Sequence edits to a nanobody against a Marinimicrobia HMA domain-containing protein

A phenylalanine in a helix near the C terminus marks the binding site on this target, an HMA domain-containing protein from Candidatus Marinimicrobia. Two leucines and a second phenylalanine join it in a hydrophobic patch bordered by charged and polar side chains. The binder is a 122-residue nanobody, numbered sequentially along its chain and not by an antibody scheme. All structures and binding effects are computed and would need to be confirmed by experiment.

Target sequence: MEKYTFNVEKMTCDGCVARVKAAAESVEHVQHVVVDRSKKLLTLESEIDPSVKIVEQVTAIGYPTEIKTGLFKKLFS

Starting nanobody: QVQLQESGGGSVQPGGSLTLSCAASGYDAIKLVSGWFRQAPGKENEGVAAIIISDGETTYADSVKGRFTISRDNAKDTVYLRMNSLKPEDTAIYYCASLFLDRERGRDYKYWGQGTQVTVSS

Structure prediction before any mutation:
């Protein structure tokens, strides 16, 4: 079980948070989804790396999404 | 064509300060994270500092914490390394590097600058 983090734009209301959370929860193996609108942050846990699907699903419903997890490690590796 | 251009290197006495810049140009991709690395003579390349472009989160090597500050100006596509309290052991060639996302190909690409010399000697 690994933790994954994303930056999410355009969440301007509490209904937006609910839509983003639901979209992330629809991705297979995803658990413990937390959305923080003020920090523009989506955090979740998964046994299988869901990042491509999360970016696709959340962006598709109108919320531009970028991977944040592992960026330091990727740069330094 | 991504190009990373470092500037701001030079020679200073111990205790001095320098600010390095890394300007990015010529890309049609998303810059995700940028950082600075250094290589001193006879040593391996080591990571110094990095910053996540979207939210400004930073990380530093233990050897530079409290002395170096990384920042970014997204409007200018430039990342900075402010180096204070410089020591002779900070002498190295400093390289910037950035990871970019090509969404059409689904790949991350890391690009390096050509390096700028920093020399700290009395």
């Amino acid at each position: 079980m690994e933790k994954y983090t994303f930056n999410v734009e355009k969440m301007t209301c509490d209904g937006c948070v609910a839509r983003v959370k639901a979209a992330a929860e629809s991705v297979e193996h995803v658990q413990h989804v937390v959305v923080d609108r003020s920090k523009k942050l989506l955090t979740l846990e998964s046994e299988i790396d869901p990042s491509v699907k999360i970016v696709e699903q959340v962006t598709a419903i109108g919320y531009p999404t970028e991977i944040k997890t592992g960026l330091f490690k990727k740069l330094f590796s | 064509q991504v190009q990373l251009q470092e500037s701001g290197g030079g020679s200073v006495q111990p205790g001095g300060s320098l600010t390095l810049s890394c300007a990015a140009s010529g890309y049609d991709a998303i810059k995700l994270v940028s950082g600075w690395f250094r290589q001193a003579p006879g040593k391996e390349n080591e990571g110094v500092a990095a910053i996540i472009i979207s939210d400004g989160e930073t990380t530093y090597a233990d050897s530079v914490k409290g002395r170096f500050t990384i920042s970014r100006d997204n409007a200018k596509d430039t990342v900075y390394l402010r180096m204070n309290s410089l020591k002779p052991e900070d002498t190295a060639i400093y390289y910037c590097a950035s990871l970019f996302l090509d969404r059409e190909r689904g790949r991350d690409y890391k690009y390096w600058g050509q390096g700028t010399q920093v020399t700290v000697s009395s």

In the starting design, the nanobody's L32 and V33 (CDR1), F37 (framework) and A50, I52 and T59 (CDR2) cover the target's L71, F72, L75 and F76. Salt bridges join its D55 and E57 to target K68, R103 to target E66, and D108 to target K74. Below, edited positions always belong to the nanobody and the residues they contact to the target. Each trial builds on the best design so far.

The I52->L/S54->D/L99->I variant should bind less tightly than the starting design. Originally, I52 rests against K68, L71 and F72, S54 hydrogen-bonds to N7, and L99 in CDR3 lies against K74. The variant has no reliable modelled pose, so the loss cannot be traced to either change in branching or to the added charge. The edits are dropped.

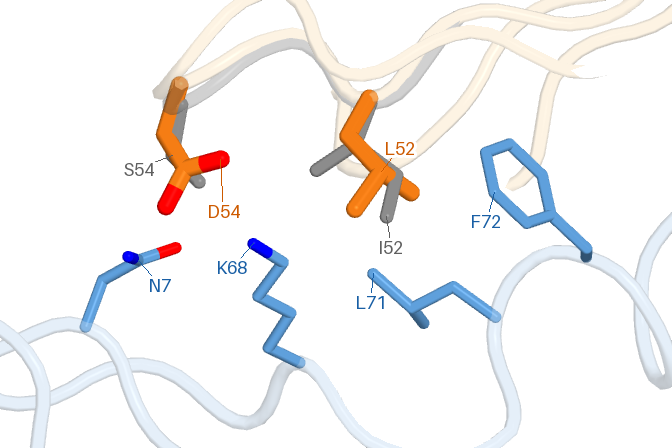
I52->L and S54->D overlaid on the earlier pose near target N7, K68, L71 and F72, with old side chains gray, new ones orange and target residues blue. Each close-up shows one of several predicted models, with close polar atoms joined by dashes; the text follows the consensus of the predictions, so the two can differ.

In the S54->P/S98->N variant, predicted recognition of the target is poorer, and the starting design stands. Proline lacks the hydroxyl that S54 offers near N7 and constrains the CDR2 backbone, while asparagine enlarges a residue that only grazes L75. Either could be responsible, as no dependable pose emerges.

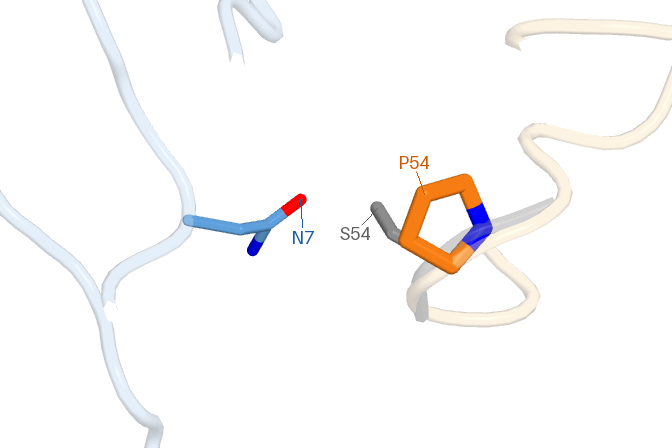
S54->P overlaid on the earlier pose beside target N7.

In terms of binding, I52->R/S54->A presumably makes the nanobody inferior to the starting design, and it is not kept. The new contacts are uncertain. Arginine would bring a positive charge close to K68 and the hydrophobic L71 and F72, and alanine has no side-chain group to hydrogen-bond with N7.

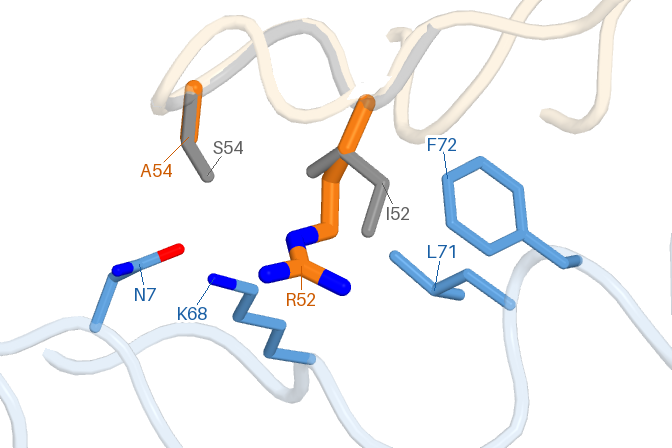
I52->R and S54->A overlaid on the earlier pose near target N7, K68, L71 and F72.

According to the model, S34->N/T59->L likely has little effect on binding. N34 in CDR1 brushes L75 as the serine did, and L59 takes over the threonine's contact with F72 and F76. Position 59 thus appears not to need its hydroxyl, though the greasier side chain brings no evident gain. The starting design is retained.

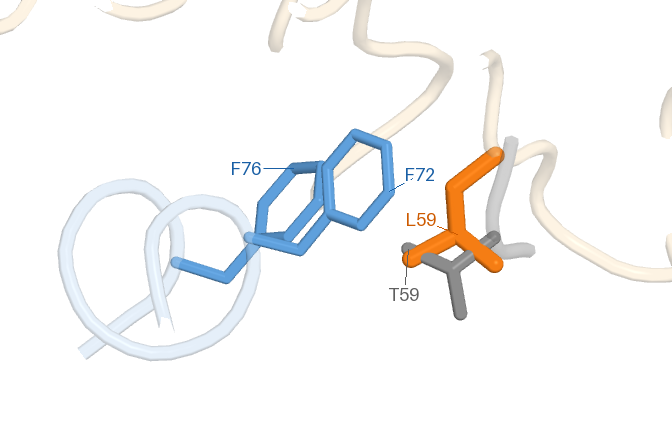
T59->L beside target F72 and F76.

In the T58->Y/L101->I variant, the predicted interaction with the target is strengthened, and this becomes the best design so far. Position 58 in CDR2 makes only glancing contact with F72 before and after, as does position 101 in CDR3 with E66. Elsewhere, L32 gains contact with E66, and E57 settles closer against K68. The benefit may come from how the loops sit, since the edited residues' own contacts do not explain it.

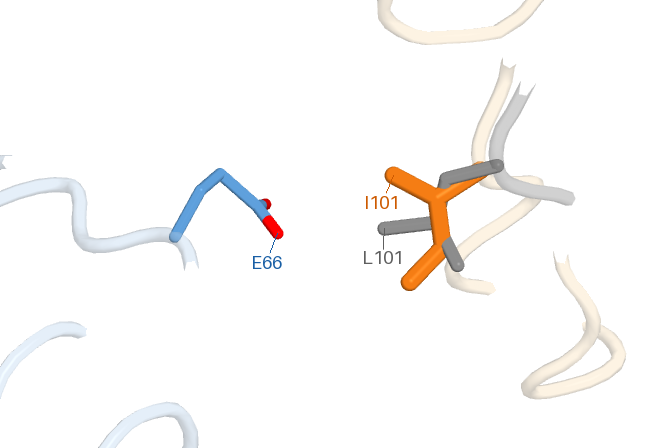
L101->I beside target E66.

The I52->L/D55->N variant should bind much less tightly than the best design so far, and it is discarded. In that design, D55 both hydrogen-bonds to N7 and forms a salt bridge with K68. Asparagine is similar in shape but has no charge to pair with the lysine. The variant cannot be placed with confidence, and the leucine beside L71 and F72 may share the blame.

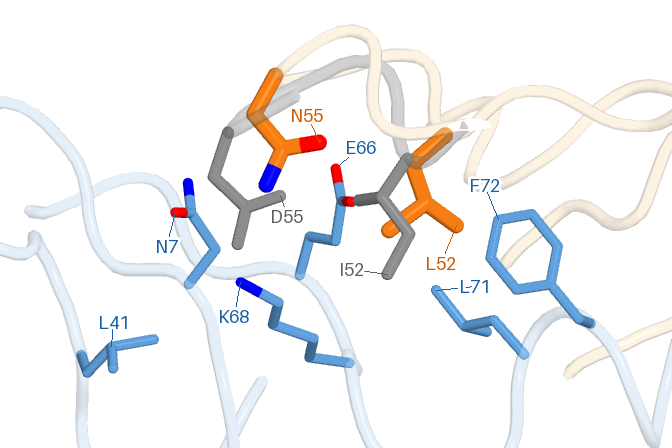
I52->L and D55->N near target N7, L41, E66, K68, L71 and F72.

In the I52->L/I101->L/R103->E variant, predicted recognition is far poorer, and the edits are rejected. L52 still meets L71 and F72 but loses K68, while S54 and D55 lose their hydrogen bonds to N7. In CDR3, neither L101 nor E103 holds a lasting contact. Reversing the charge at 103 removes the salt bridge to E66 and may repel that glutamate.

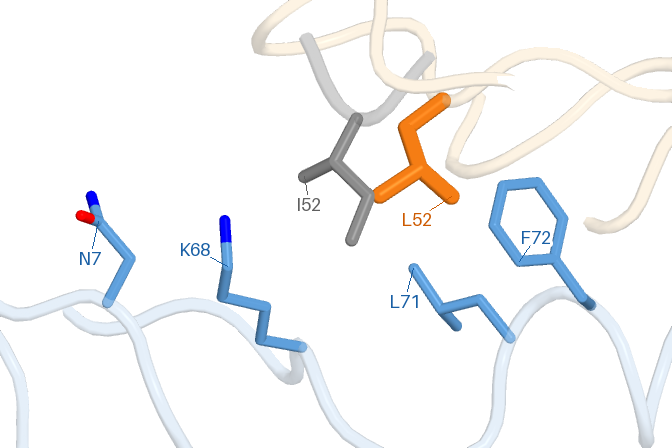
I52->L near target N7, K68, L71 and F72.

For binding, I52->H/R103->N presumably leaves the nanobody far inferior to the best design so far, which stays in place. Histidine keeps the isoleucine's contacts with K68, L71 and F72, but the neighboring CDR2 residues loosen around N7 and K68. The short, neutral N103 gives up the salt bridge to E66 and merely skims K10 and P64. Both loops lose polar contacts, so neither edit can be singled out.

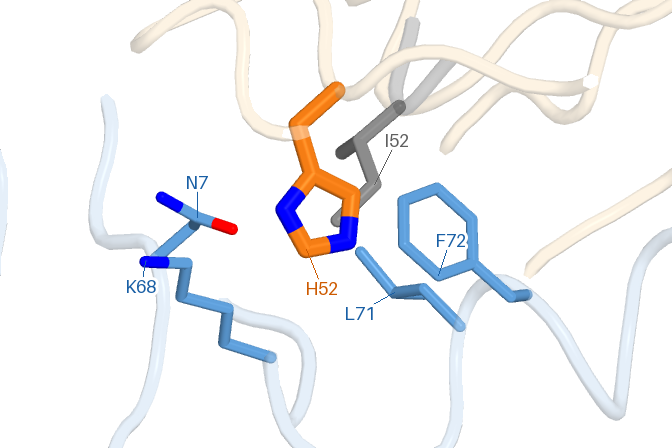
I52->H near target N7, K68, L71 and F72.

The model suggests that A97->F/R103->S greatly diminishes binding, and the pair is set aside. No trustworthy pose is found. Serine cannot replace the arginine's salt bridge to E66, and a phenyl ring may not fit at the base of CDR3, where the small A97 lightly contacts L75.

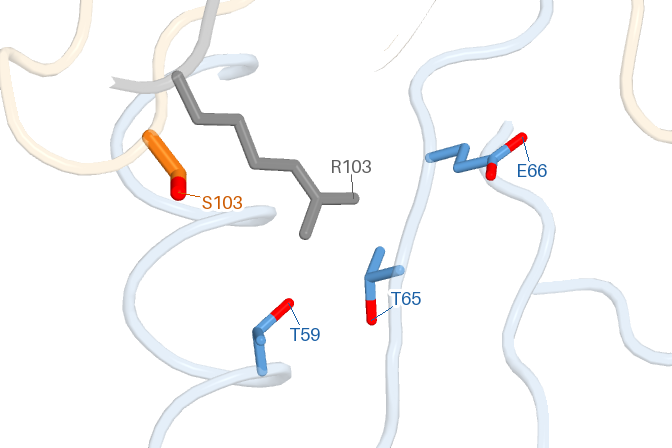
R103->S near target T59, T65 and E66.

In the L32->I/A50->I variant, the predicted interaction is greatly weakened, so neither edit is kept. Beforehand, L32 lies against E66 and L71, and A50 against F72 and F76. Alanine already reaches both rings with a single methyl group, so isoleucine may crowd them. Without a settled pose, altered branching at 32 remains another possible cause.

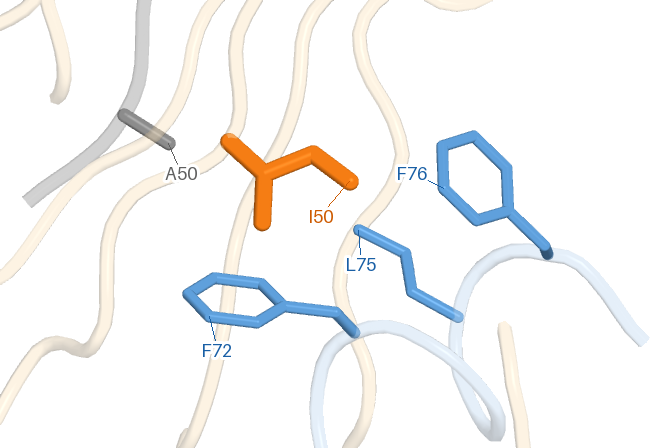
A50->I near target F72, L75 and F76.

The S54->T/E57->D variant should bind more tightly than the best design so far, and it takes that place. T54 loses the serine's hydrogen bond to N7 but stays against that residue and also reaches E9. The shorter D57 gives up contact with F72 while keeping the salt bridge to K68, and I30 in CDR1 comes against E66. The extra methyl at 54 and the more compact acid at 57 may suit this polar edge, although their effects are not separated.

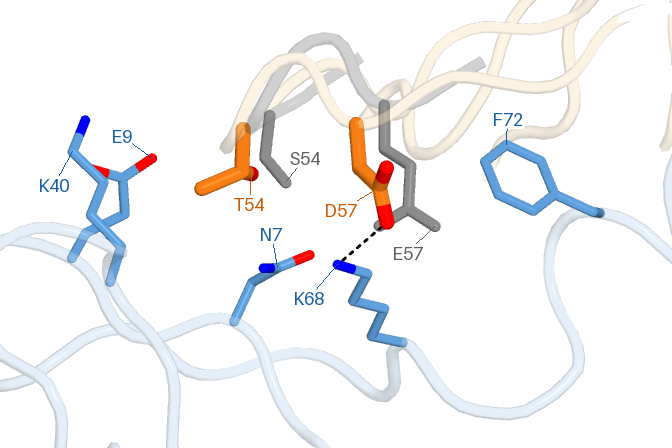
S54->T and E57->D near target N7, E9, K40, K68 and F72.

In the D57->I/Y58->V/S98->M variant, predicted recognition is much poorer, and the edits are not adopted. Isoleucine removes an acid paired with K68, valine shrinks a residue at the fringe of F72, and methionine adds bulk near L75. The lost salt bridge is a plausible cause, but the pose is too uncertain to tell.

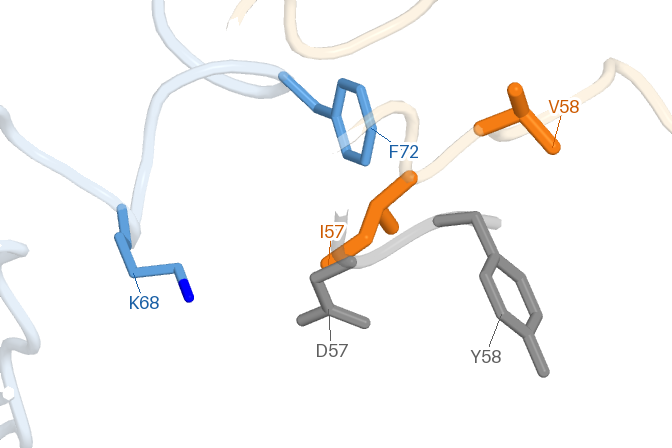
D57->I and Y58->V near target K68 and F72.

As a binder, the D55->N/D57->L variant is presumably far inferior to the best design so far, and it too is dropped. It yields no reliable complex. The edits neutralize both aspartates that pair with K68, so the result suggests that this lysine needs negative charge opposite it, without showing which aspartate matters more.

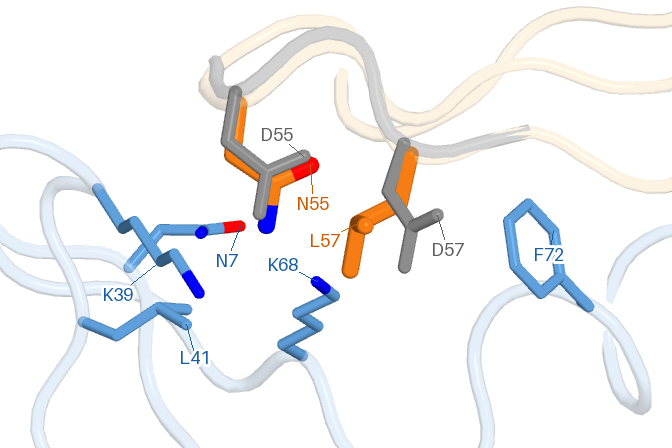
D55->N and D57->L overlaid on the earlier pose near target N7, K39, L41, K68 and F72.

By the model's account, T59->E/A97->Y likely reduces binding sharply, and the best design so far is unchanged. Glutamate would put a charge against F72 and F76, where the neutral threonine and leucine are both accommodated. Tyrosine again places a large ring at the small 97 position near L75. The model finds no convincing pose to distinguish these explanations.

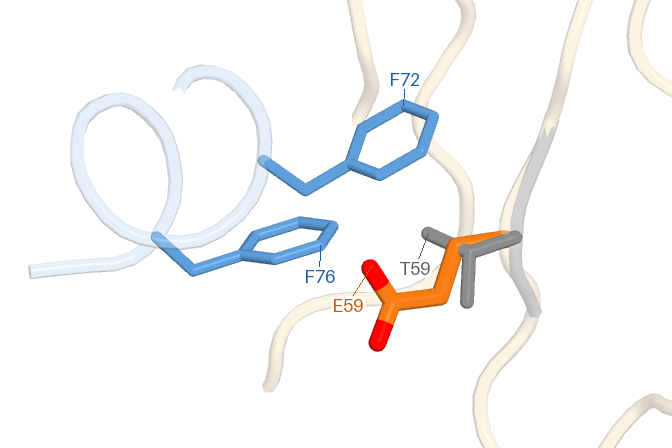
T59->E overlaid on the earlier pose beside target F72 and F76.

In the V33->I/I52->E variant, the computed interaction is much weaker, and the edits are abandoned. V33 sits among L71, F72 and L75, where an additional carbon may not fit. I52 now contacts L71 and F72, and a carboxylate there would probably be costly to bury. Both are inferences from the earlier structure, since the variant's placement is unresolved.

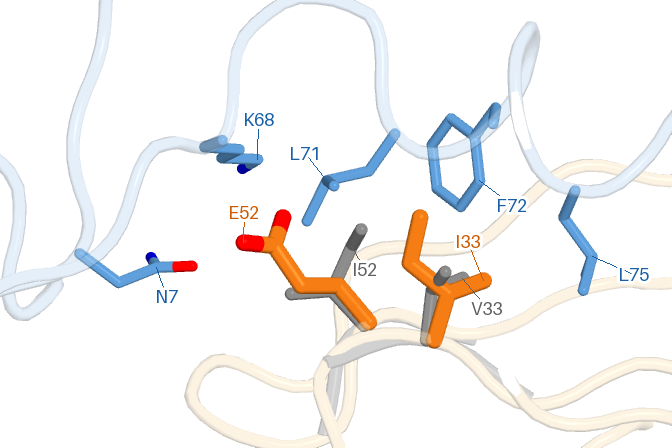
V33->I and I52->E overlaid on the earlier pose near target N7, K68, L71, F72 and L75.

The I30->V/L32->P/S34->T variant should bind more tightly, and it becomes the best design so far. V30 and P32 draw back from E66, with the proline still against L71, and T34 grazes L75 as serine did. Meanwhile, I101 closes on E66 and T54 gains a hydrogen bond to E9. A trimmer, stiffer CDR1 may let the other loops seat better, though no single edit can take the credit.

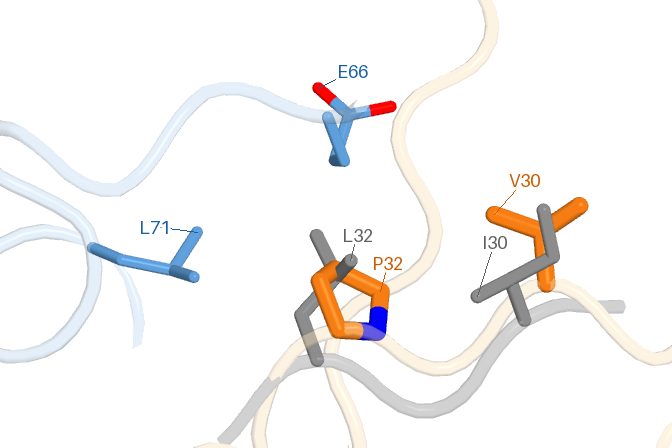
L32->P and I30->V near target E66 and L71.

In the I52->L/I101->Y variant, predicted recognition is far poorer, and the edits are not carried forward. L52 keeps L71 and F72 and adds K68, but T54 loses E9 and K40 while picking up a hydrogen bond to N7. The bulkier Y101 makes only slight contact with E66, where isoleucine fitted closely. Leucine may shift CDR2, or tyrosine may fit poorly in CDR3.

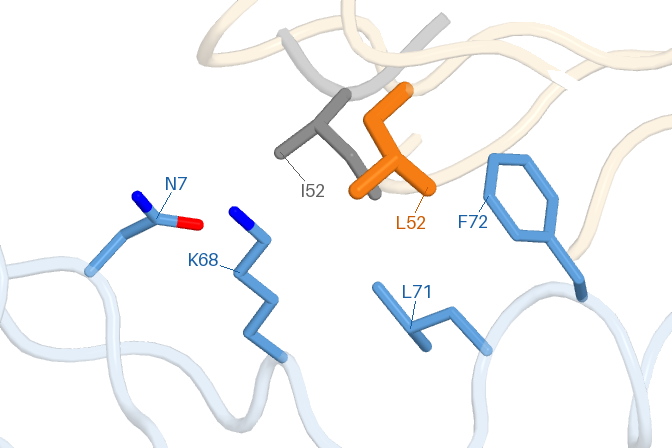
I52->L near target N7, K68, L71 and F72.

The best design overall carries I30->V/L32->P/S34->T/S54->T/E57->D/T58->Y/L101->I. It has a confidently modelled interface and is predicted to bind far better than the starting nanobody.

Final nanobody: QVQLQESGGGSVQPGGSLTLSCAASGYDAVKPVTGWFRQAPGKENEGVAAIIITDGDYTYADSVKGRFTISRDNAKDTVYLRMNSLKPEDTAIYYCASLFIDRERGRDYKYWGQGTQVTVSS

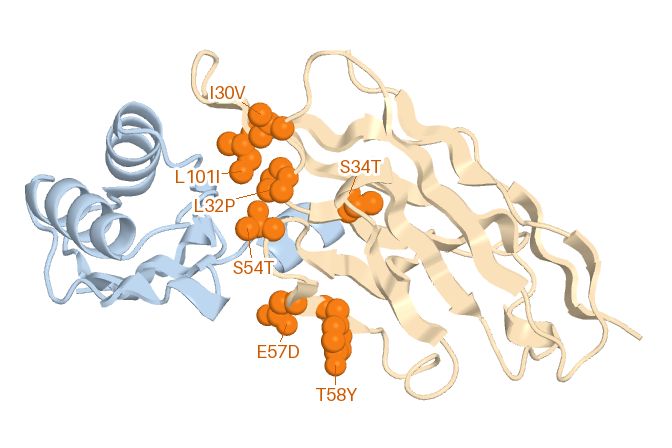
The whole final complex, with the target pale blue, the nanobody pale orange and side chains that differ from the start as orange spheres.

The predictions favor compact, uncharged side chains against the target's L71, F72, L75 and F76. The nanobody supplies P32, V33, A50, I52 and T59, supported by framework F37, and leucine also appears acceptable at 59. Every variant that replaces I52 is predicted to bind worse, even with leucine, although each carries other edits.

Around this patch, the predictions favor complementary polar groups: acids at nanobody positions 55 and 57 for target K68, threonine at 54 for target N7, E9 and K40, and arginine at 103, with I101 nearby, for target E66. The untested D108 and K110 complete the interface, the first pairing with target K74 and the second hydrogen-bonding to the backbone of target L75 and S77. With the caveat that edits always come in groups, the predictions argue against removing the charges at nanobody positions 55, 57 and 103, introducing charge at 52 or 59, and adding bulk at 33, 50 or 97.